A tyrosine, in a loop just past a helix, was the only aromatic residue at this site on the target, an auto-transporter adhesin head GIN domain-containing protein from Bacteroidota. The binder was an antibody Fv. Nothing here was made or assayed, and all structures and binding effects are computed predictions.

Target: MVVTTANIMLLASQGTNLVIDAETKSTAELINIAGAVGIAEGHLTIKNCGKKQFADLLSIKTVYPKNITFDFTEIKV

Starting design: VH: EVQLVESGGGLVQPGGSLRLSCAASGYTNLNSHSHWVRQAPGKGLEWVARVYISDGDTSYNQKFKGRFTLSVDNSKNTAYLQMNSLRAEDTAVYYCARARTLWWGQGTLVTVSS VL: DIQMTQSPSSLSASVGDRVTITCRSSQSLDDIEDRNELHWYQQKPGKAPKLLIYTASLLQSGVPSRFSGSGSGTDFTLTISSLQPEDFATYFCSQQNDYGQTFGQGTKVEIK

The predicted pose of the binder on its target:
Amino acid sequence: MVVTTANIMLLASQGTNLVIDAETKSTAELINIAGAVGIAEGHLTIKNCGKKQFADLLSIKTVYPKNITFDFTEIKV
Amino acid sequence: EVQLVESGGGLVQPGGSLRLSCAASGYTNLNSHSHWVRQAPGKGLEWVARVYISDGDTSYNQKFKGRFTLSVDNSKNTAYLQMNSLRAEDTAVYYCARARTLWWGQGTLVTVSS
Amino acid sequence: DIQMTQSPSSLSASVGDRVTITCRSSQSLDDIEDRNELHWYQQKPGKAPKLLIYTASLLQSGVPSRFSGSGSGTDFTLTISSLQPEDFATYFCSQQNDYGQTFGQGTKVEIK
């Protein structure tokens, strides 16, 4: 099943905590998801951030900083 | 679907008291804020107070501190506004709102008049 | 306390017009550590306010794309690119943070 960004934002509007793969979304889409999650006081965890530019991660963070986690644990040692 | 339902409004004499309720349904996140915002007839919006539903932590517009008290019953997903020492200028529609004022109820009218 | 001042207080417009409403804060909202968020609401007579725009520029789900918000610092703008009959209402800006919020005085948009 393919879940669209629009469907994700509908879930966010209910205060749902979400985990999103950064590699499947543009920076603009992640900003919109972060907003929809944050205005509803949910929490957004973003995984697989390694290919995003640092400035893009900052843009996403600043939407609702207290409602977002970046997960950098995808590298195993 | 998210719904907020205010209740407890009505006619009260100056110096009287009322307790307003705001019950939420369809929004189960207790780690969120409930707000009260009022609007006097023909006037703008005025924020009154907010409470964090899960632990009852409150913040008040300084104008109302001491007369108005918020509390919660998180088992019912409900916030309460206790209004004491009411004055004519407290006449307004009282709205509740949830989260970062994303969801709004339809309001309950409080009239303070002799 | 941060005060919000809207301009104009009222305006008359025709369907299809571009409408611009401004909101000015008494202090800059650009402190990224303080979550001082700028929101826009629409209110129709007898109804509760409805969120249109949050964090200055993000469009709430279900709000038509003719609505947009912009601005930073102390100066913010709500724009309706082509006014529709259902857009005749009163519009409020607000700022909020973790401790409270304040609203602008409102801007009434009426039929010309």
């Amino acid at each position: 099943m393919v879940v669209t960004t629009a469907n994700i934002m509908l879930l966010a509007s209910q205060g749902t905590n979400l985990v999103i793969d950064a590699e499947t979304k543009s920076t603009a889409e992640l900003i919109n998801i972060a907003g929809a999650v944050g205005i509803a006081e949910g929490h957004l965890t973003i995984k697989n951030c390694g290919k995003k530019q640092f400035a893009d991660l900052l843009s996403i963070k600043t939407v609702y900083p207290k409602n977002i986690t970046f997960d950098f644990t995808e590298i195993k040692v | 679907e998210v719904q907020l339902v205010e209740s407890g409004g009505g006619l009260v004499q100056p110096g009287g008291s009322l307790r307003l309720s705001c019950a939420a349904s369809g929004y189960t996140n207790l780690n969120s804020h409930s707000h009260w915002v009022r609007q006097a007839p023909g006037k703008g919006l005025e924020w009154v107070a907010r409470v964090y539903i899960s632990d009852g932590d409150t913040s008040y517009n300084q104008k109302f501190k001491g007369r108005f008290t918020l509390s919660v019953d998180n088992s019912k997903n409900t916030a309460y506004l206790q209004m004491n020492s009411l004055r004519a200028e407290d006449t307004a529609v009282y709205y509740c709102a949830r989260a970062r004022t994303l969801w709004w109820g339809q309001g309950t009218l409080v009239t303070v008049s002799s | 306390d941060i005060q919000m001042t809207q301009s104009p207080s009222s305006l008359s417009a025709s369907v299809g017009d571009r409408v611009t409403i401004t909101c000015r804060s008494s202090q800059s909202l650009d402190d990224i550590e303080d979550r001082n968020e700028l929101h826009w609401y629409q209110q129709k007579p007898g109804k509760a306010p409805k969120l249109l725009i949050y964090t200055a520029s993000l469009l709430q789900s279900g709000v038509p794309s003719r609505f947009s918000g912009s601005g930073s610092g102390t100066d913010f703008t709500l724009t309706i690119s082509s006014l529709q009959p259902e857009d005749f209402a009163t519009y409020f800006c607000s700022q909020q943070n973790d401790y409270g919020q304040t609203f602008g005085q409102g801007t009434k948009v009426e039929i010309k």

Binder residues are marked HC (heavy chain) or LC (light chain) and numbered sequentially along each chain; unmarked residues are the target's. That tyrosine, Tyr64, lay mainly against the LC, while the HC covered Ala40, Glu41 and Ser13 to Gly15. Both chains met Ile39. Each mutant was built from, and compared with, the best design so far.

The first mutant combined LC R35D and LC Y54Q. In CDR-L1, LC Arg35 had hydrogen-bonded to the Val63 backbone and touched Pro65. The framework residue LC Tyr54 had rested against Gly35, Ile39 and Tyr64 and bonded to the Ala36 backbone. Predicted affinity decreased sharply. No reliable complex emerged, so the charge reversal and the lost ring could only be suspected.

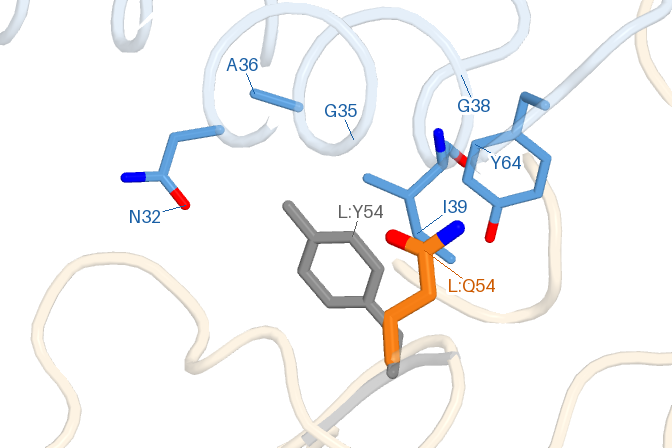
LC Y54Q laid onto the earlier pose near Gly35, Ile39 and Tyr64, with the old side chain gray, the new one orange and target residues blue. The close-ups each come from a single predicted structure, whose polar contacts are dashed; the discussion ignores those that don't recur across predictions.

Next came HC N31A, HC L102F and LC Y54P. HC Asn31 had only grazed Glu41, HC Leu102 in CDR-H3 had touched Ile39 and Ala40, and LC Tyr54 had spanned Gly35 to Tyr64. The decrease in predicted affinity was large. The phenylalanine additionally reached Ser13, but the proline kept only Ile39, and LC Glu37 lost its hydrogen bond to Tyr64. Losing the broad tyrosine ring probably mattered most.

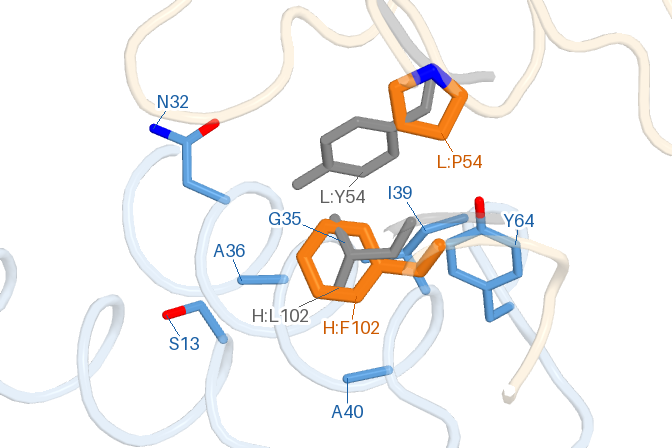
LC Y54P and HC L102F with Ser13, Gly35, Ile39, Ala40 and Tyr64.

HC R100A was paired with LC L58I. From CDR-H3, HC Arg100 had hydrogen-bonded to Asn67 and the backbones of Gly38 and Ile39, while lying along Ile39, Glu41 and Tyr64. LC Leu58 in CDR-L2 had skimmed Ile31, Asn32, Gly35 and Val63. Predicted affinity fell steeply. The isoleucine stayed peripheral, and the alanine held only Ile39, apparently too short to bridge both parts of the site.

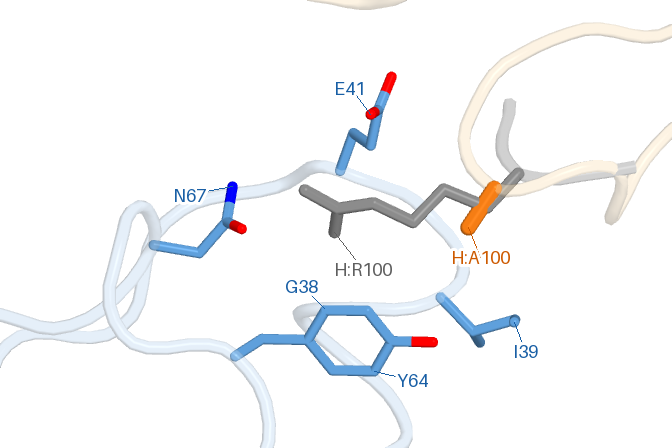
HC R100A with Gly38, Ile39, Glu41, Tyr64 and Asn67.

LC R35F and LC L58Y put rings in place of the arginine bonded to Val63 and the leucine near Ile31. This decreased predicted affinity. The phenylalanine met Tyr64 and Pro65, and the tyrosine met Ile31 and Val63. However, phenylalanine cannot donate a side-chain hydrogen bond, and LC Tyr54 also lost its bond to Ala36. The extra packing seemingly did not repay these losses.

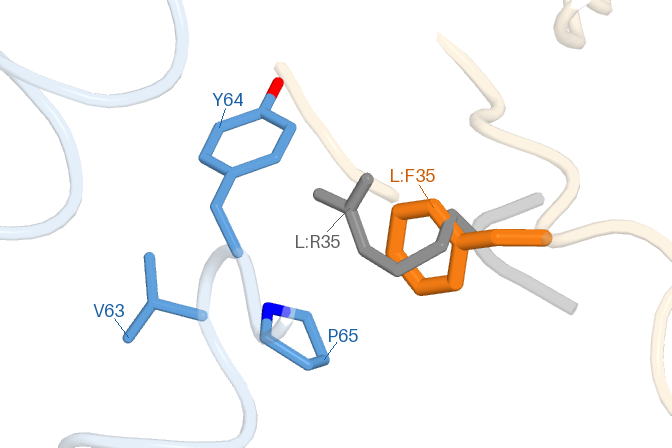
LC R35F with Val63, Tyr64 and Pro65.

Another mutant carried HC Y27S and LC S61L. HC Tyr27 in CDR-H1 had covered Gln14 and Gly15 and bonded to the Ala40 backbone, and LC Ser61 had brushed Leu10. Predicted affinity was essentially unchanged. The new serine only just reached Gln14, while the leucine settled against Leu10, so a hydrophobic gain may have offset the missing ring. The best design so far was kept.

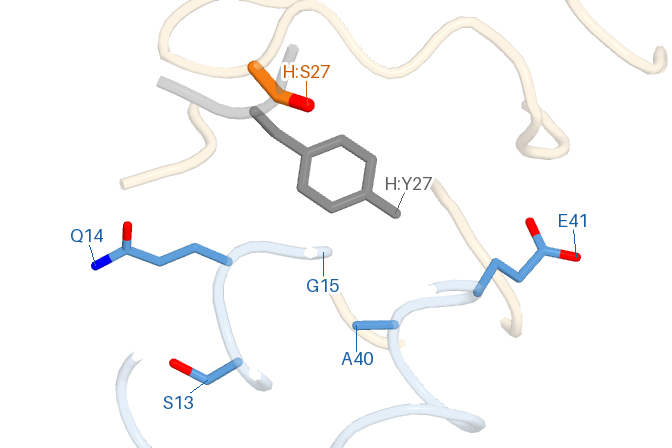
HC Y27S with Gln14, Gly15 and Ala40.

HC G26M, HC R100Q and LC L58F replaced a glycine near Gln14, the arginine reaching from Gly38 to Asn67, and the leucine near Ile31. A large decrease in predicted affinity followed. The methionine found no lasting partner and the phenylalanine touched Ile31 and Val63, but the glutamine retained only Glu41. Though polar, it likely lacked the reach and charge of arginine.

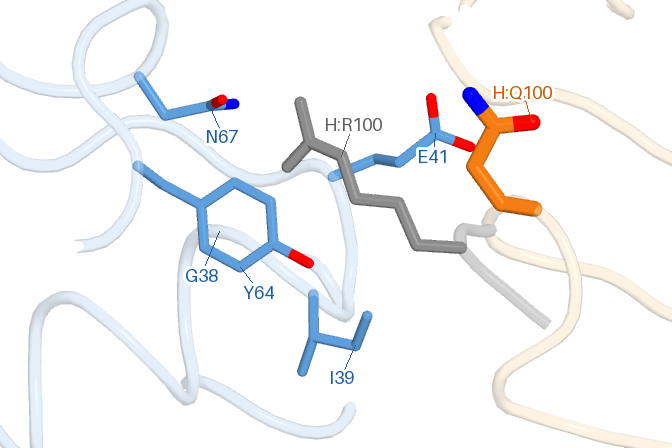
HC R100Q with Gly38, Ile39, Glu41, Tyr64 and Asn67.

HC G26K came with LC T55I. The glycine had grazed Gln14, and LC Thr55 in CDR-L2 had leaned on Tyr64. Predicted affinity increased, and both edits were carried forward. The isoleucine touched Val63 as well as Tyr64, the lysine stayed marginal, and HC Asn29 gained a bond to the Gly15 backbone. A larger nonpolar side chain plausibly suited the valine and ring, although neither edit was tried alone.

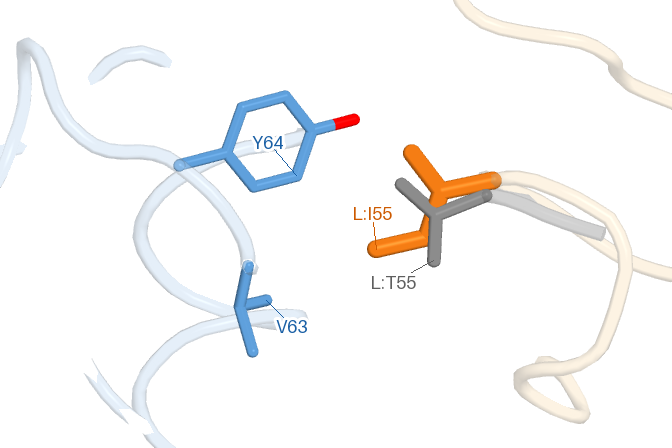
LC T55I with Val63 and Tyr64.

The following mutant had HC Y27Q, HC S32G and LC I32P. HC Tyr27 had touched Gln14, Gly15 and Ala40, HC Ser32 had sat against Glu41, and LC Ile32 had made no regular contact. Predicted affinity went down. The glutamine and proline did not engage the target, and the glycine hardly met Glu41, suggesting that CDR-H1 had given up useful packing.

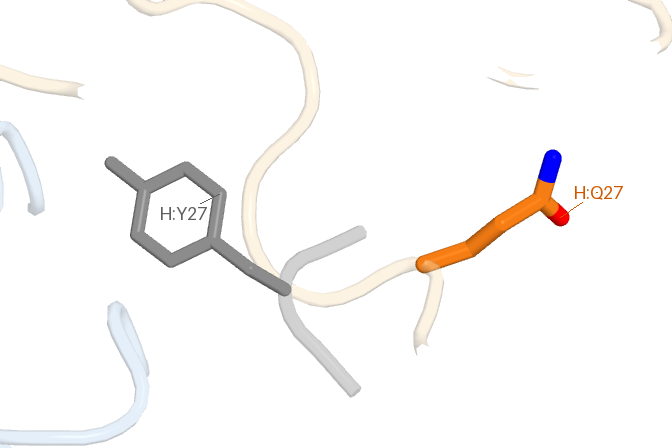
HC Y27Q, with the old binder laid onto the new pose and no target residue close enough to draw.

HC Y27M, HC S32F and HC A99P altered the same CDR-H1 tyrosine and serine, plus a CDR-H3 alanine against Ala40 and Glu41. Here predicted affinity decreased greatly. The phenylalanine and proline kept their predecessors' partners, but the methionine lost the target, and HC Asn29 lost its bonds to Gly15 and Glu41. Bulk and rigidity beside Glu41 may have displaced CDR-H1.

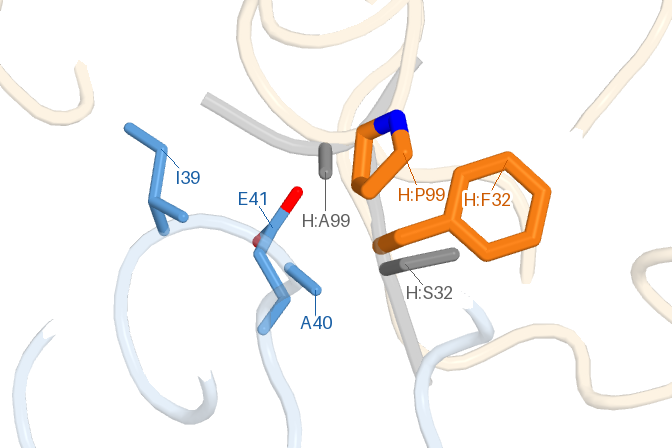
HC A99P and HC S32F with Ile39, Ala40 and Glu41.

HC Y27E and HC L102Y exchanged the ring over Gln14 and Gly15 and the leucine on Ile39 and Ala40. The result was a decrease in predicted affinity. The new tyrosine bonded to the Ser13 backbone, but HC Trp103 lost its own bond there, the glutamate made no lasting contact, and HC Asn29 left Gly15. One bond had apparently been traded for another while packing was lost.

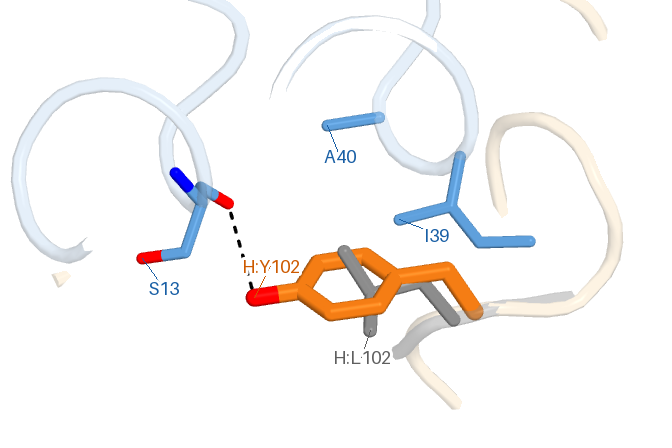
HC L102Y with Ser13, Ile39 and Ala40.

HC K26N, HC Y27F and LC E37D were tried together. HC Lys26 had brushed Gln14, HC Tyr27 had bonded to Ala40, and LC Glu37 in CDR-L1 had touched and hydrogen-bonded to Tyr64. Predicted affinity rose, making this the best design so far. The phenylalanine lay against Gln14, Gly15 and Ala40, while the asparagine and aspartate made only glancing contacts. The ring seemed sufficient without its hydroxyl, but with hydrogen bonds lost, the contacts did not readily explain the gain.

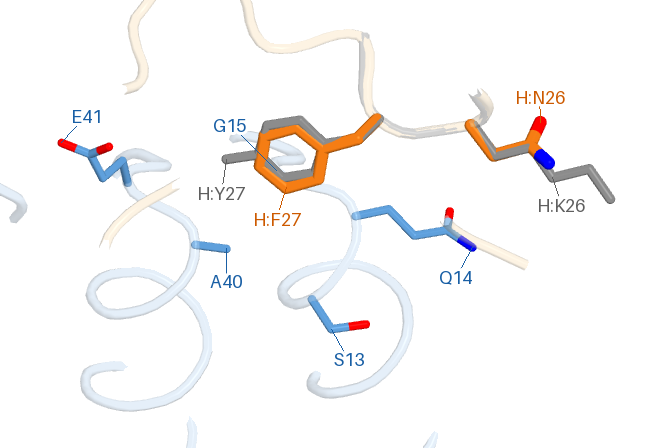
HC Y27F and HC K26N with Gln14, Gly15 and Ala40.

HC S32N, HC R100I and HC L102M changed the serine beside Glu41, the bridging arginine, and the leucine touching Ser13, Ile39 and Ala40. Predicted affinity dropped heavily, and the complex could not be modelled with confidence. Isoleucine has none of arginine's side-chain hydrogen-bond donors, making it the likeliest cause given the earlier edits there.

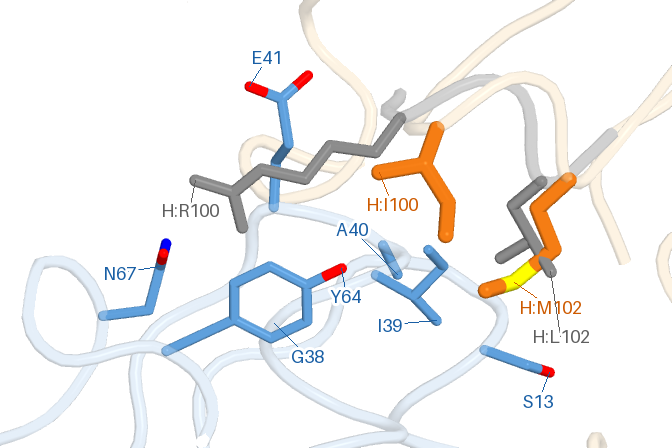
HC R100I and HC L102M laid onto the earlier pose near Ser13, Ile39, Glu41, Tyr64 and Asn67.

HC R100H and LC Y54V replaced two residues that had both touched Ile39 and Tyr64, the tyrosine by then bonding to the Gly35 and Ala36 backbones. Predicted affinity decreased markedly. The histidine kept Ile39 and Glu41 but lost Gly38, Tyr64 and Asn67, and the valine kept only Ile39. Both were probably too short to span the site.

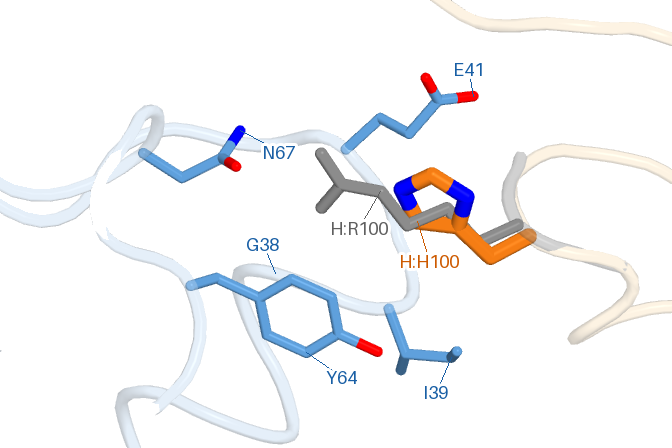
HC R100H with Gly38, Ile39, Glu41, Tyr64 and Asn67.

HC A99P returned alongside LC D37L. The alanine had touched Ala40 and Glu41, and the aspartate had skimmed Tyr64. This mutant showed a steep decrease in predicted affinity. The leucine met Tyr64 and the proline kept both partners, but the backbone of HC Arg100 now bonded to Glu41 instead of Ile39. Proline may have distorted CDR-H3, since the Glu41 bond appeared in both mutants carrying it.

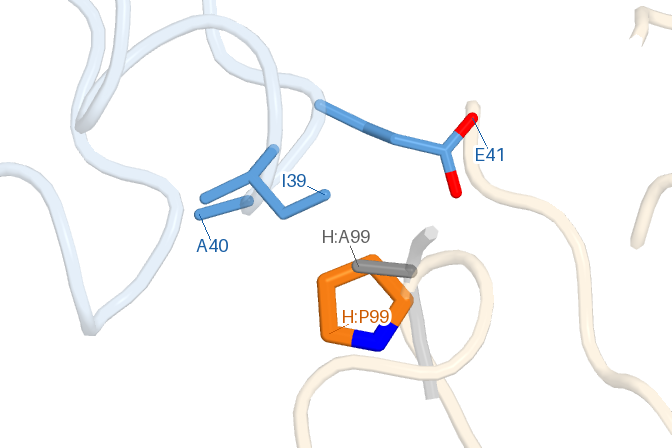
HC A99P with Ile39, Ala40 and Glu41.

HC F27Y was combined with LC L58T and LC Q60K. HC Phe27 had covered Gln14, Gly15 and Ala40, while LC Leu58 and LC Gln60 had lightly touched the helix running from Ile31 to Ile39. Predicted affinity decreased. The tyrosine regained its Ala40 bond but left Gln14, HC Trp103 lost its Ser13 bond, and neither new LC residue held a contact. The hydroxyl may have shifted the ring, though the LC edits could also have been responsible.

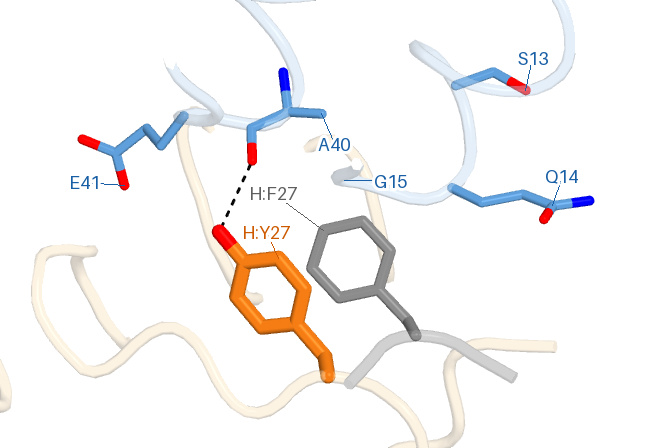
HC F27Y with Ser13, Gln14, Gly15 and Ala40.

LC R35K and LC Y54F changed the arginine, by then bonded to the Thr62 and Val63 backbones, and the tyrosine bonded to Gly35 and Ala36. Predicted affinity held about level, and the edits were not kept. The lysine preserved the Val63 bond, and the phenylalanine still covered Gly35, Ile39 and Tyr64. A long cationic donor and a six-membered ring seemed to be what these positions required.

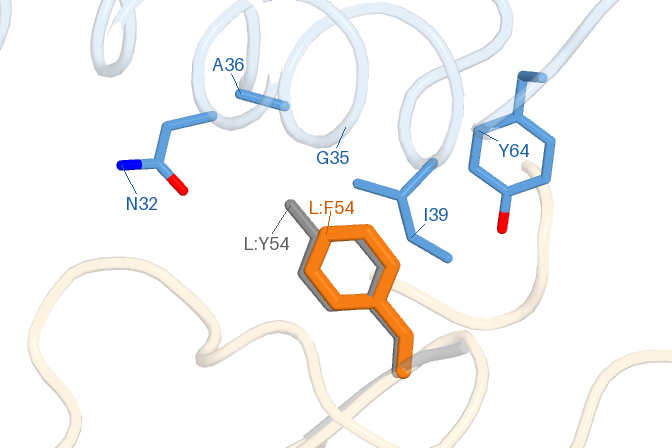
LC Y54F with Gly35, Ala36, Ile39 and Tyr64.

LC D37L and LC Y54W replaced the aspartate near Tyr64 and the tyrosine lying between Gly35 and Tyr64. Predicted affinity suffered a large decrease. The leucine touched Tyr64, and the tryptophan added Gly38 but made no backbone bonds. HC Arg100 bonded to Tyr64 instead of Asn67, and LC Ile55 left Tyr64. Crowding was a plausible cause, although the leucine had also featured in an earlier large decrease.

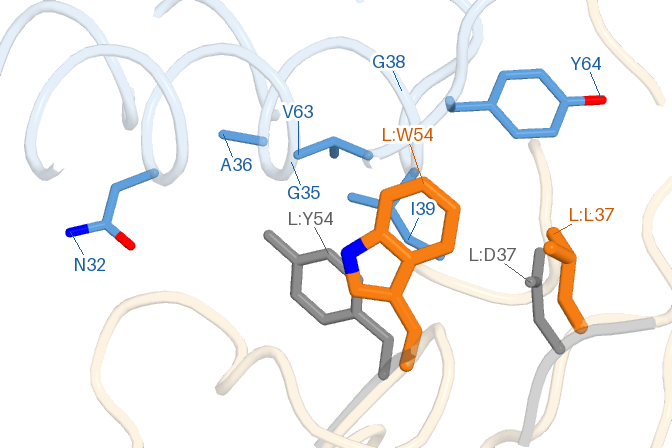
LC Y54W and LC D37L with Gly35, Gly38, Ile39, Val63 and Tyr64.

The best design overall came from the mutant that introduced HC K26N, HC Y27F and LC E37D. It differed from the start by HC G26N, HC Y27F, LC E37D and LC T55I, with increased predicted affinity and a confidently modelled interface.

Final design: VH: EVQLVESGGGLVQPGGSLRLSCAASNFTNLNSHSHWVRQAPGKGLEWVARVYISDGDTSYNQKFKGRFTLSVDNSKNTAYLQMNSLRAEDTAVYYCARARTLWWGQGTLVTVSS VL: DIQMTQSPSSLSASVGDRVTITCRSSQSLDDIEDRNDLHWYQQKPGKAPKLLIYIASLLQSGVPSRFSGSGSGTDFTLTISSLQPEDFATYFCSQQNDYGQTFGQGTKVEIK

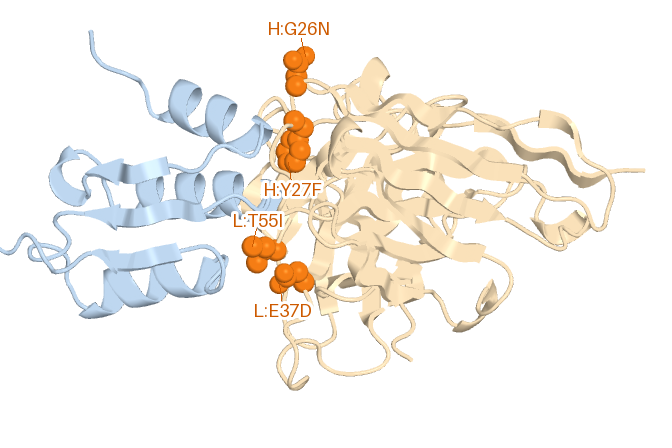
The whole final complex, with the target pale blue, the binder pale orange and side chains that differ from the start as orange spheres.

Because edits always came in groups, the preferences at single positions remained inferences. The predictions most clearly favored keeping HC Arg100, whose long, charged side chain linked Gly38, Glu41, Tyr64 and Asn67, and a tyrosine or phenylalanine at LC 54 across Gly35, Ile39 and Tyr64. Around Val63 and Tyr64 they favored arginine or lysine at LC 35, isoleucine at LC 55 and an acidic residue at LC 37. Phenylalanine at HC 27 suited Gln14, Gly15 and Ala40, while HC Ser32, HC Ala99 and HC Leu102 were best left alone. The unedited HC Asn29 and HC His33 bonded to Glu41, and LC Asp98 formed a salt bridge with Lys66.

The predictions argued against replacing HC Arg100, against small residues or tryptophan at LC 54, and against proline at HC 99 or leucine at LC 37. Added bulk did not pay off when it came with the loss of neighboring hydrogen bonds, many of them to the target's backbone.